Designing a minibinder against a phasin domain

The target is a phasin domain-containing protein from Methylosinus sp. R-45379.

Target sequence: MDFLRSVPGAPTQFYFGLYRGTLDLAARRLQAQAEYVKKLSEIDQPGDAMAAHSAFARETIESWFEEGRRLFNESRAFVTPSK

Starting binder sequence: SNLIDKFIKAYEKFLKGEGKDSDESIKFLANIFEALSSIVTELEEKAEESGDEILTKILSSTLAIDAIDFIMLVKILKFLKKIKKKIKKKNN

Predicted complex (target, then binder):
Amino acid sequence: MDFLRSVPGAPTQFYFGLYRGTLDLAARRLQAQAEYVKKLSEIDQPGDAMAAHSAFARETIESWFEEGRRLFNESRAFVTPSK
Amino acid sequence: SNLIDKFIKAYEKFLKGEGKDSDESIKFLANIFEALSSIVTELEEKAEESGDEILTKILSSTLAIDAIDFIMLVKILKFLKKIKKKIKKKNN
Repeated sequence: MDFLRSVPGAPTQFYFGLYRGTLDLAARRLQAQAEYVKKLSEIDQPGDAMAAHSAFARETIESWFEEGRRLFNESRAFVTPSK
Repeated sequence: SNLIDKFIKAYEKFLKGEGKDSDESIKFLANIFEALSSIVTELEEKAEESGDEILTKILSSTLAIDAIDFIMLVKILKFLKKIKKKIKKKNN
């Protein structure tokens, strides 16, 4: 709840929350990309490659949908805490 | 696989270096994305040489999907850079 005394108000807390969340997402997306590419490099069957690609595409879309939801929820929490 | 793990670990260490922010994060992401894109491109070339048209298309689509992650992360980090500048221009 308390901000550092050298850092003003609620906008600073909102910034730090967004920044940390974005870095967490970046790390998770990079790991997912790396794991997917590794899986593709080991697959010899087209059907297995298609399945892995479809899963990765879905996970990518879901991750960005979840990120959008997180940003929306944090924006609402930022506006609400004065209550 | 070990190369990819090394990239993830380096990025995680960079995230914990809290004295740096959006500009350095963008540069680090760009370097990692270029490395991943090179790996996917190499796999695509091998698939094309093997005549595996399906795998070649999958790897081309993979490049596009990976670019989406990179582009979106960069856009968010650039937006955060603007917010941080506005906060620093305010009094205390």

All structures and binding outcomes here are computed predictions, not measurements.

The first step is I58V/D69N/L80N, all in binder helix 3. I58 rests against the target's L40, A49, M50 and H53, and L80 against its Y15, L18 and Y19. D69 forms a salt bridge with target R29 and hydrogen bonds with Q33 and W64. Predicted affinity is far lower, so the starting design remains the current lead. The variant has no reliable placement on the target. Losing a charge pair while weakening hydrophobic packing could explain this, but the changes cannot be separated.

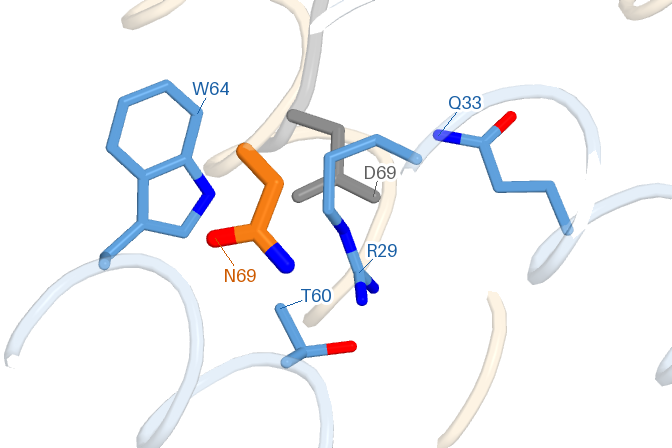
D69N near target R29, Q33 and W64, with the variant laid onto the earlier pose; old side chains are gray, new ones orange and target residues blue. In every panel, a dashed line is a polar contact in that particular model; the discussion ignores those that don't recur across predictions.

Next comes K20L/V40I/D69N. The binder's loop residue K20 makes a backbone hydrogen bond with target Y19, V40 in helix 2 grazes target V37, and D69 pairs with target R29. This variant falls far behind in the prediction and is dropped. Again no dependable pose emerges. Suspicion falls on the shared D69N, since asparagine keeps the shape of aspartate but not its charge.

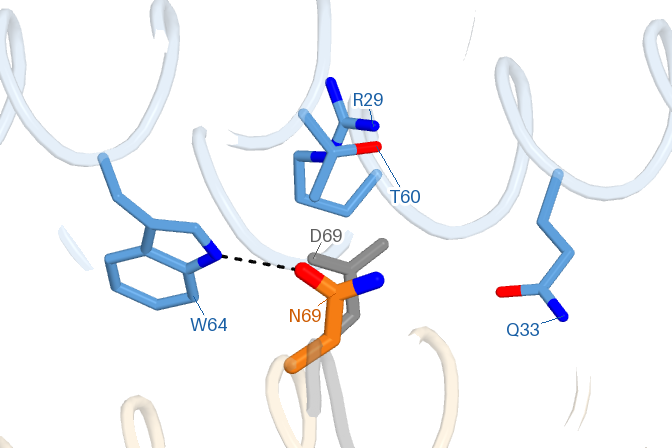
D69N beside target R29, Q33, T60 and W64.

In S22P/L80V, S22 of binder helix 2 only brushes target Y19, while L80 lies against the target's Y15, L18 and Y19. The pair comes out ahead in the prediction and becomes the current lead. P22 now packs against Y19, V80 keeps the leucine's partners, and binder I54 gains target M50. Proline can steady the start of a helix and sits well against aromatic rings, although either change could supply the gain.

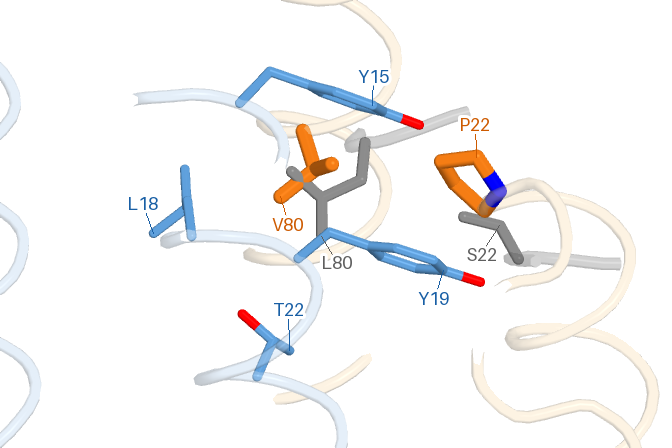
L80V and S22P with target Y15, L18, Y19 and T22.

The following step is K20E/L73Y/L77M. K20 bonds to target Y19 through the backbone. In helix 3, L73 contacts the target's L25, A26 and W64, and L77 its Y19 and T22. Predicted affinity is much lower, and the lead stands. E20 shifts to target Y15 and F16, M77 adds target L23, and binder D21 loses its backbone bond to Y19. Y73 retains only A26, suggesting that a large ring fits poorly there, though the rearranged loop may also matter.

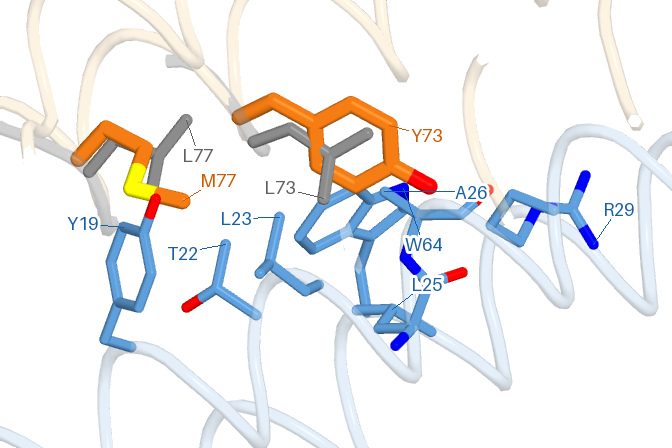
L73Y and L77M among target Y19, T22, L23, L25, A26 and W64.

D66N/V80T alters helix 3, where D66 leans on target Q33 and V80 on target Y15, L18 and Y19. The prediction is about level, so neither change is kept. Both new residues hold the same partners. D66 has no salt bridge to lose, and threonine has nearly the shape of valine, which may explain the tolerance.

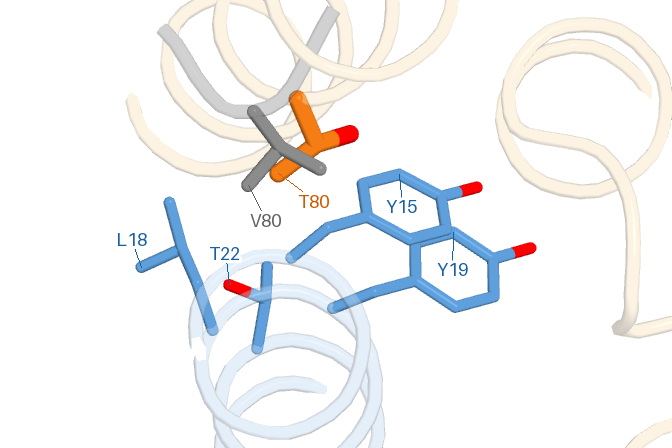
V80T against target Y15, L18, Y19 and T22.

With L73I/I76R, the residues replaced are L73, on the target's L25, A26 and W64, and I76, on its T22, W64 and L71. Predicted affinity is essentially unchanged, as is the lead. I73 lets go of L25. R76 gives up W64 and forms a salt bridge with target E67, but also comes close to the target's positive R70. Repulsion and lost packing may cancel the benefit of the new charge pair.

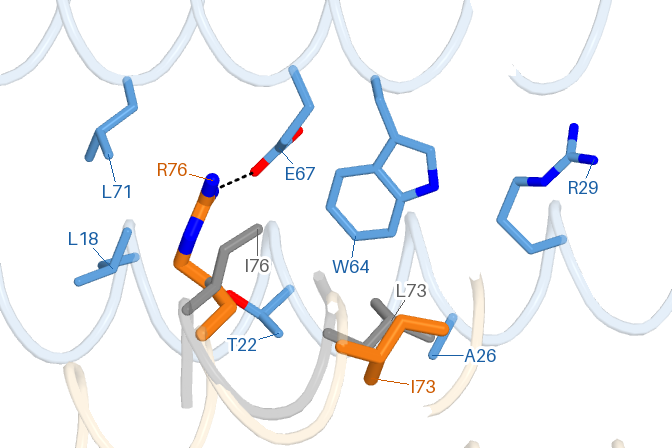
I76R and L73I near target T22, A26, W64, E67 and L71.

Now consider L29M/I68G/I87D. L29 in helix 2 lightly touches target L30, I68 in helix 3 has no lasting target contact, and I87, near that helix's end, packs against target P11 and Y15. The variant comes out behind in the prediction and is set aside. M29 just reaches target A26, G68 stays clear, and D87 leaves the target. Nearby, binder I76 and I83 lose target L71 and F14 respectively. Aspartate probably suits this nonpolar patch poorly, and glycine may loosen the helix.

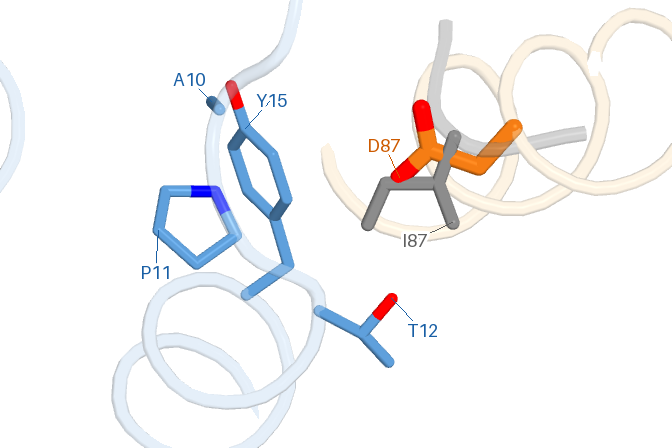
I87D beside target A10, P11, T12 and Y15.

E18V/I54V replaces E18 in helix 1, which skims target L23, and I54 in helix 3, which meets target P46 and M50. The variant ties with the current lead in the prediction and is not adopted. V18 packs against L23, while V54 keeps M50 but loses P46. These small gains and losses may offset each other, or may simply matter little.

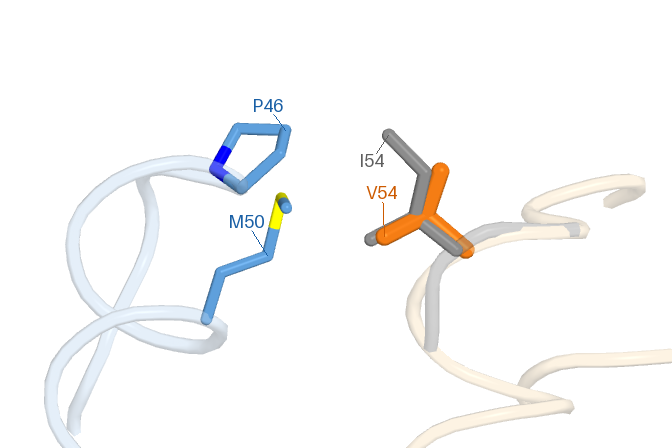
I54V with target P46 and M50.

The step L59I/D69L/F79Y lies entirely in helix 3. L59 has slight contact with target L40, D69 engages target R29, Q33 and W64, and F79 rests on target L18. Predicted affinity is far lower, and the changes are discarded. No trustworthy pose is found. The least conservative change, D69L, is the likeliest cause, because a leucine side chain can make neither a salt bridge nor hydrogen bonds.

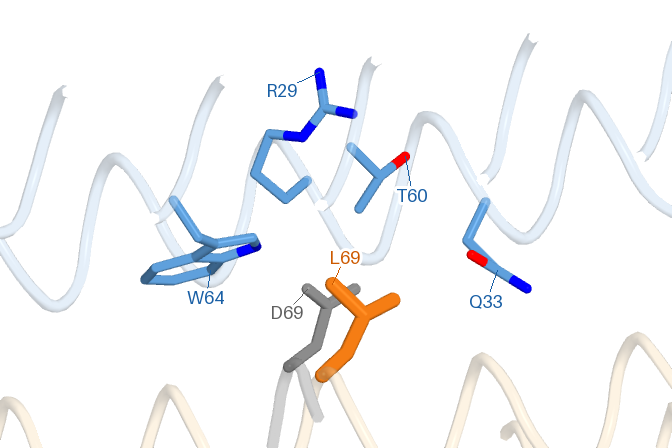
D69L facing target R29, Q33, T60 and W64.

In L29V/I87Y, L29 is again at the fringe of target L30, and I87 sits on target P11 and Y15. The prediction puts this pair far behind, leaving the lead in place. Without a credible pose, contacts cannot explain the loss. Tyrosine may be too bulky at 87, or valine may support helix 2 less well than leucine.

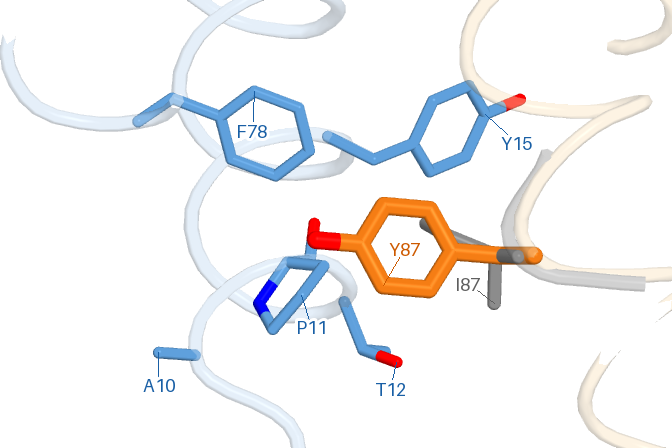
I87Y near target P11, T12, Y15 and F78, with the variant laid onto the earlier pose.

D69N/V80L changes the aspartate that bonds with target R29, Q33 and W64, and restores leucine where V80 meets target Y15, L18 and Y19. Predicted affinity is lower, so the lead is retained. This time a pose is available. N69 keeps its hydrogen bond to W64 but loses R29 and Q33, while binder D66 picks up a hydrogen bond to Q33. L80 has the same partners as valine. The missing salt bridge is a plausible cost, though reversing L80V may contribute.

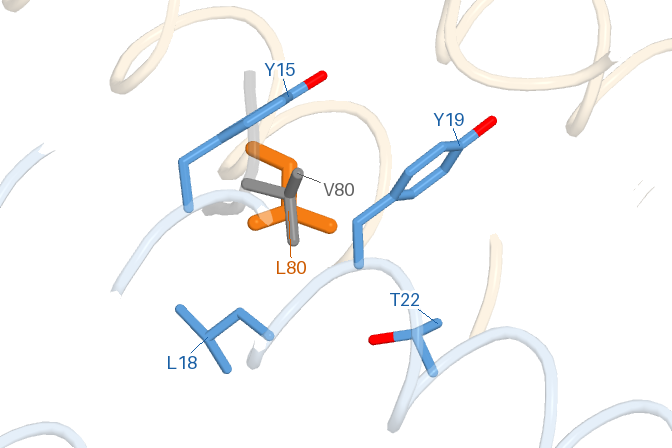
V80L against target Y15, L18, Y19 and T22.

Next is L36Q/I54M/L73D. L36 in helix 2 lies against target Q33, I54 against target P46 and M50, and L73 against target L25, A26 and W64. The variant lands far behind in the prediction and is not kept. Its placement on the target is uncertain. Burying aspartate among nonpolar side chains would be costly, so L73D is a reasonable suspect, though not an isolated one.

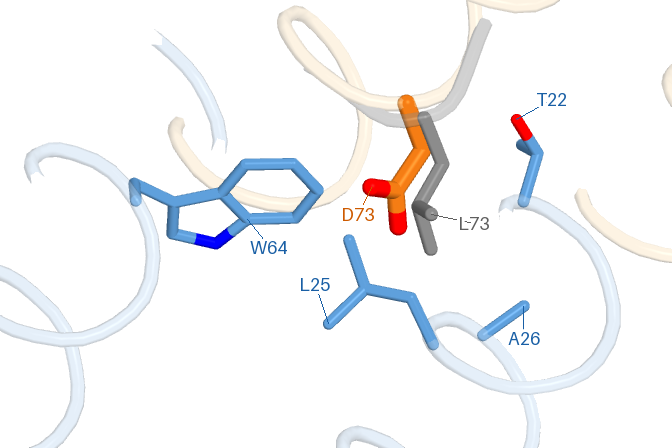
L73D near target T22, L25, A26 and W64, with the variant laid onto the earlier pose.

For E18A/M72I/F79N, the old contacts are a faint one from E18 to target L23 and, in helix 3, M72 on target W64 and F79 on target L18. Here predicted affinity is lower, and the lead carries on. A18 packs against L23 and I72 keeps W64, but N79 has no stable partner and binder I83 loses target Y15. Removing the phenyl ring probably weakens the hydrophobic contact along this stretch.

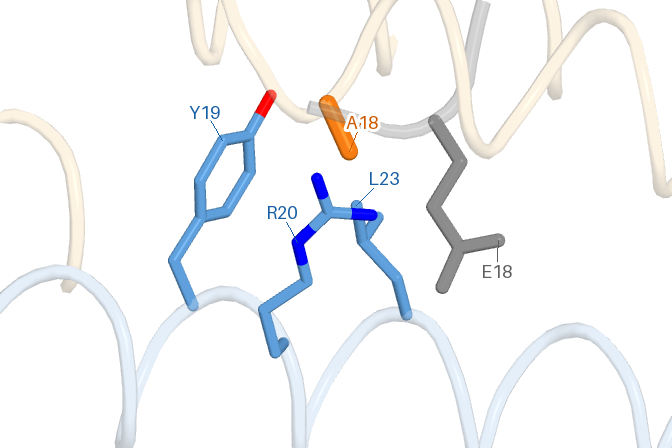
E18A beside target Y19, R20 and L23.

Y11V/G17L is in helix 1, where Y11 packs against target L30 and G17 makes no persistent contact. Predicted affinity is higher, and this becomes the current lead. V11 touches both A27 and L30 of the target, and L17 makes a backbone hydrogen bond with target Y19. Binder E18 gains a salt bridge to target R20, and binder F33 reaches L30. A smaller residue at 11 may let the helix settle closer, while replacing glycine may stiffen it.

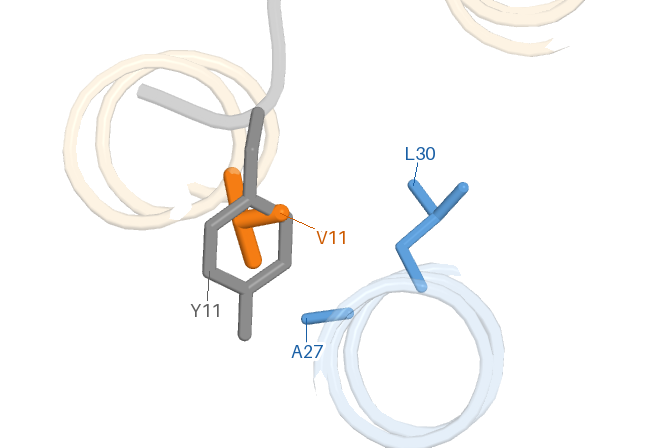
Y11V with target A27 and L30, the old binder laid onto the new pose.

I4E/D23A follows. I4, early in helix 1, contacts target A34 and K38, whereas D23 in helix 2 has no regular partner. The pair comes out far behind in the prediction and is dropped. E4 disengages despite the nearby lysine, and A23 only grazes target Y19. Binder F14, L17 and E18 lose contacts with target A26, Y19 and R20 respectively, though some packing appears elsewhere. I4 may anchor helix 1, but D23 could also be stabilizing the start of helix 2.

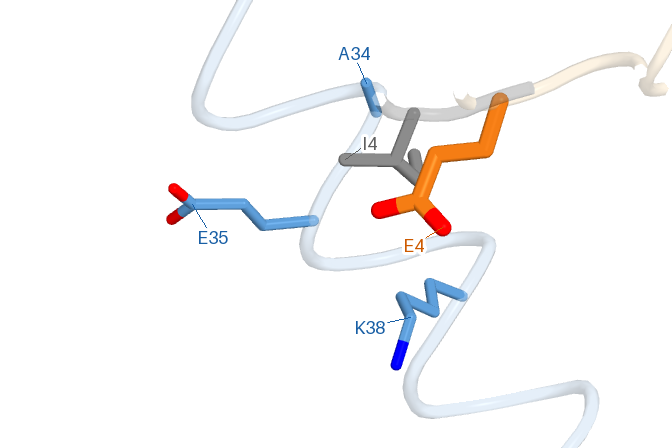
I4E near target A34, E35 and K38.

In V40T/L73Y, V40 sits at the edge of target V37, and L73 fits against target L25, A26 and W64. Once more predicted affinity is much lower, and the lead holds. T40 remains marginal. Y73 keeps L25 and A26 but trades W64 for target R29, and binder L17 and S25 lose contacts with target Y19. Both tyrosine variants abandon W64, which supports the idea that the ring is too large for this site.

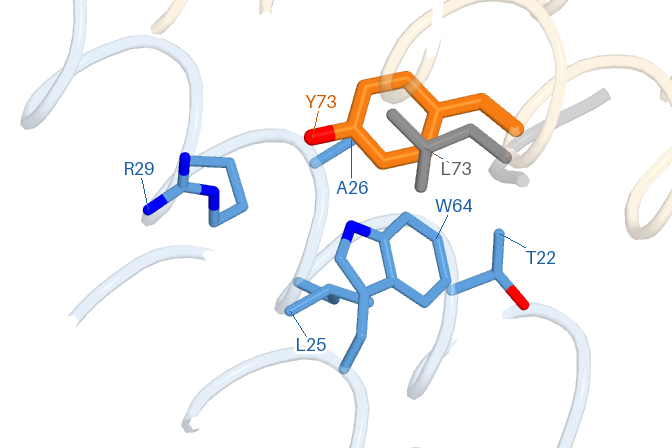
L73Y among target T22, L25, A26, R29 and W64.

The step F7L/I32L/L43K involves F7 in helix 1, on target A34, and two helix 2 residues, I32 on target L30 and L43 just within reach of target V37. It comes out ahead in the prediction, and all three changes enter the current lead. L7 moves onto target L30 and Q31, L32 keeps L30, and binder F14 gains target A27. K43 packs against V37 and hydrogen bonds with target S41. Closer helix 1 packing may help, as may lysine's combination of a nonpolar stem and a polar tip.

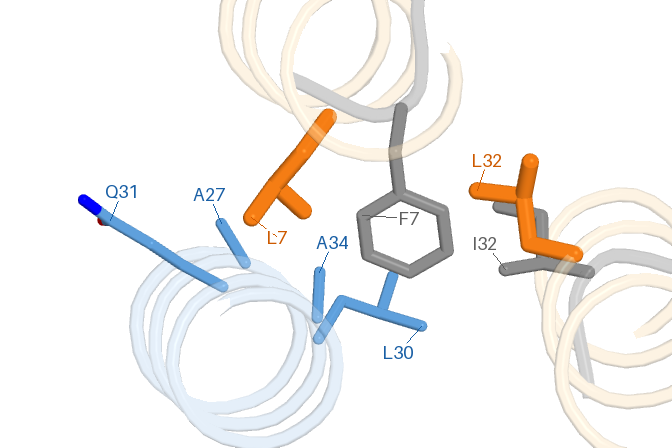
F7L and I32L with target A27, L30, Q31 and A34.

V11L/L17M/L32N replaces V11, now on target A27, L17, with its backbone bond to target Y19, and L32, on target L30. Predicted affinity stays about the same, and the changes are not taken up. L11 extends to target L30 and Q31, while M17 and N32 preserve the earlier contacts. A backbone bond need not depend on a particular side chain, and extra packing at 11 might offset the more polar residue at 32.

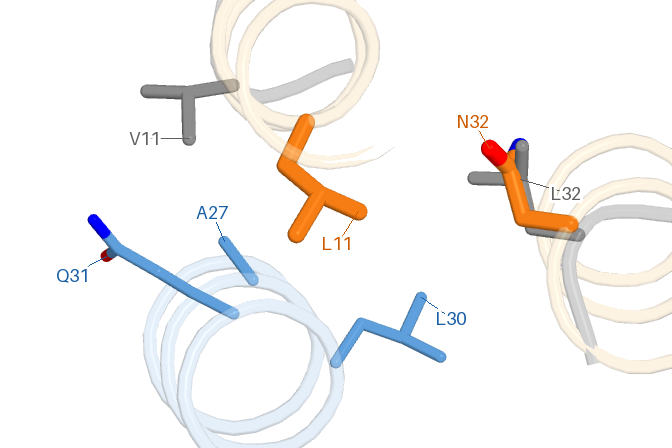
V11L and L32N beside target A27, L30 and Q31.

The best design overall carries S22P/L80V, Y11V/G17L and F7L/I32L/L43K. It comes out far ahead of the start in the prediction, with a confidently modelled interface.

Final binder sequence: SNLIDKLIKAVEKFLKLEGKDPDESIKFLANLFEALSSIVTEKEEKAEESGDEILTKILSSTLAIDAIDFIMLVKILKFVKKIKKKIKKKNN

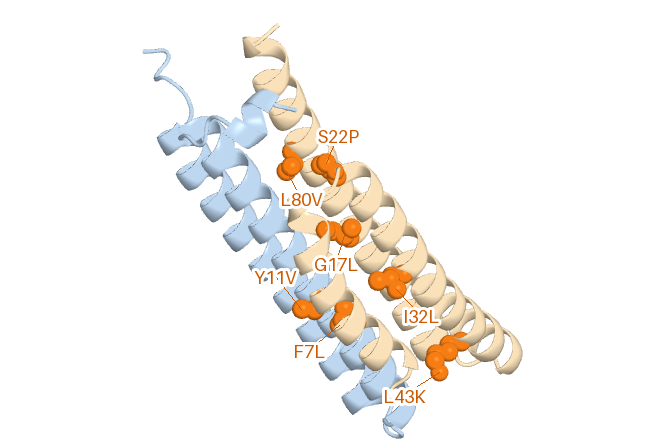
The whole final complex, with the target pale blue, the binder pale orange and side chains that differ from the start as orange spheres.

The predictions favor a mostly hydrophobic helix 3 with a charged anchor in its middle. That anchor is aspartate at binder position 69, facing target R29, Q33 and W64, and every variant replacing it falls behind. Beside it, position 73 suits leucine or isoleucine against target A26 and W64. Further along, the favored design has F79, a compact residue at 80, and I87 covering the target's L18, Y15, Y19 and P11. At the other end, I58, S61, T62 and I65 meet the region around target Y36, H53 and F56, though their individual importance is untested.

On helix 1, the predictions favor aliphatic residues at 4, 7 and 11 along target K38, L30 and A27, and leucine or methionine at 17. Binder E18 pairs with target R20, P22 and the neighboring loop hold target Y19, and K43 reaches target S41. Binder positions 32, 66 and 76 appear more forgiving.

The changes to avoid, according to the predictions, are loss of the charge at 69, tyrosine or aspartate at 73 or 87, glutamate at 4, and asparagine at 79. Because each was tried alongside other changes, these are inferences, strongest at 69 and 73, where the pattern repeats.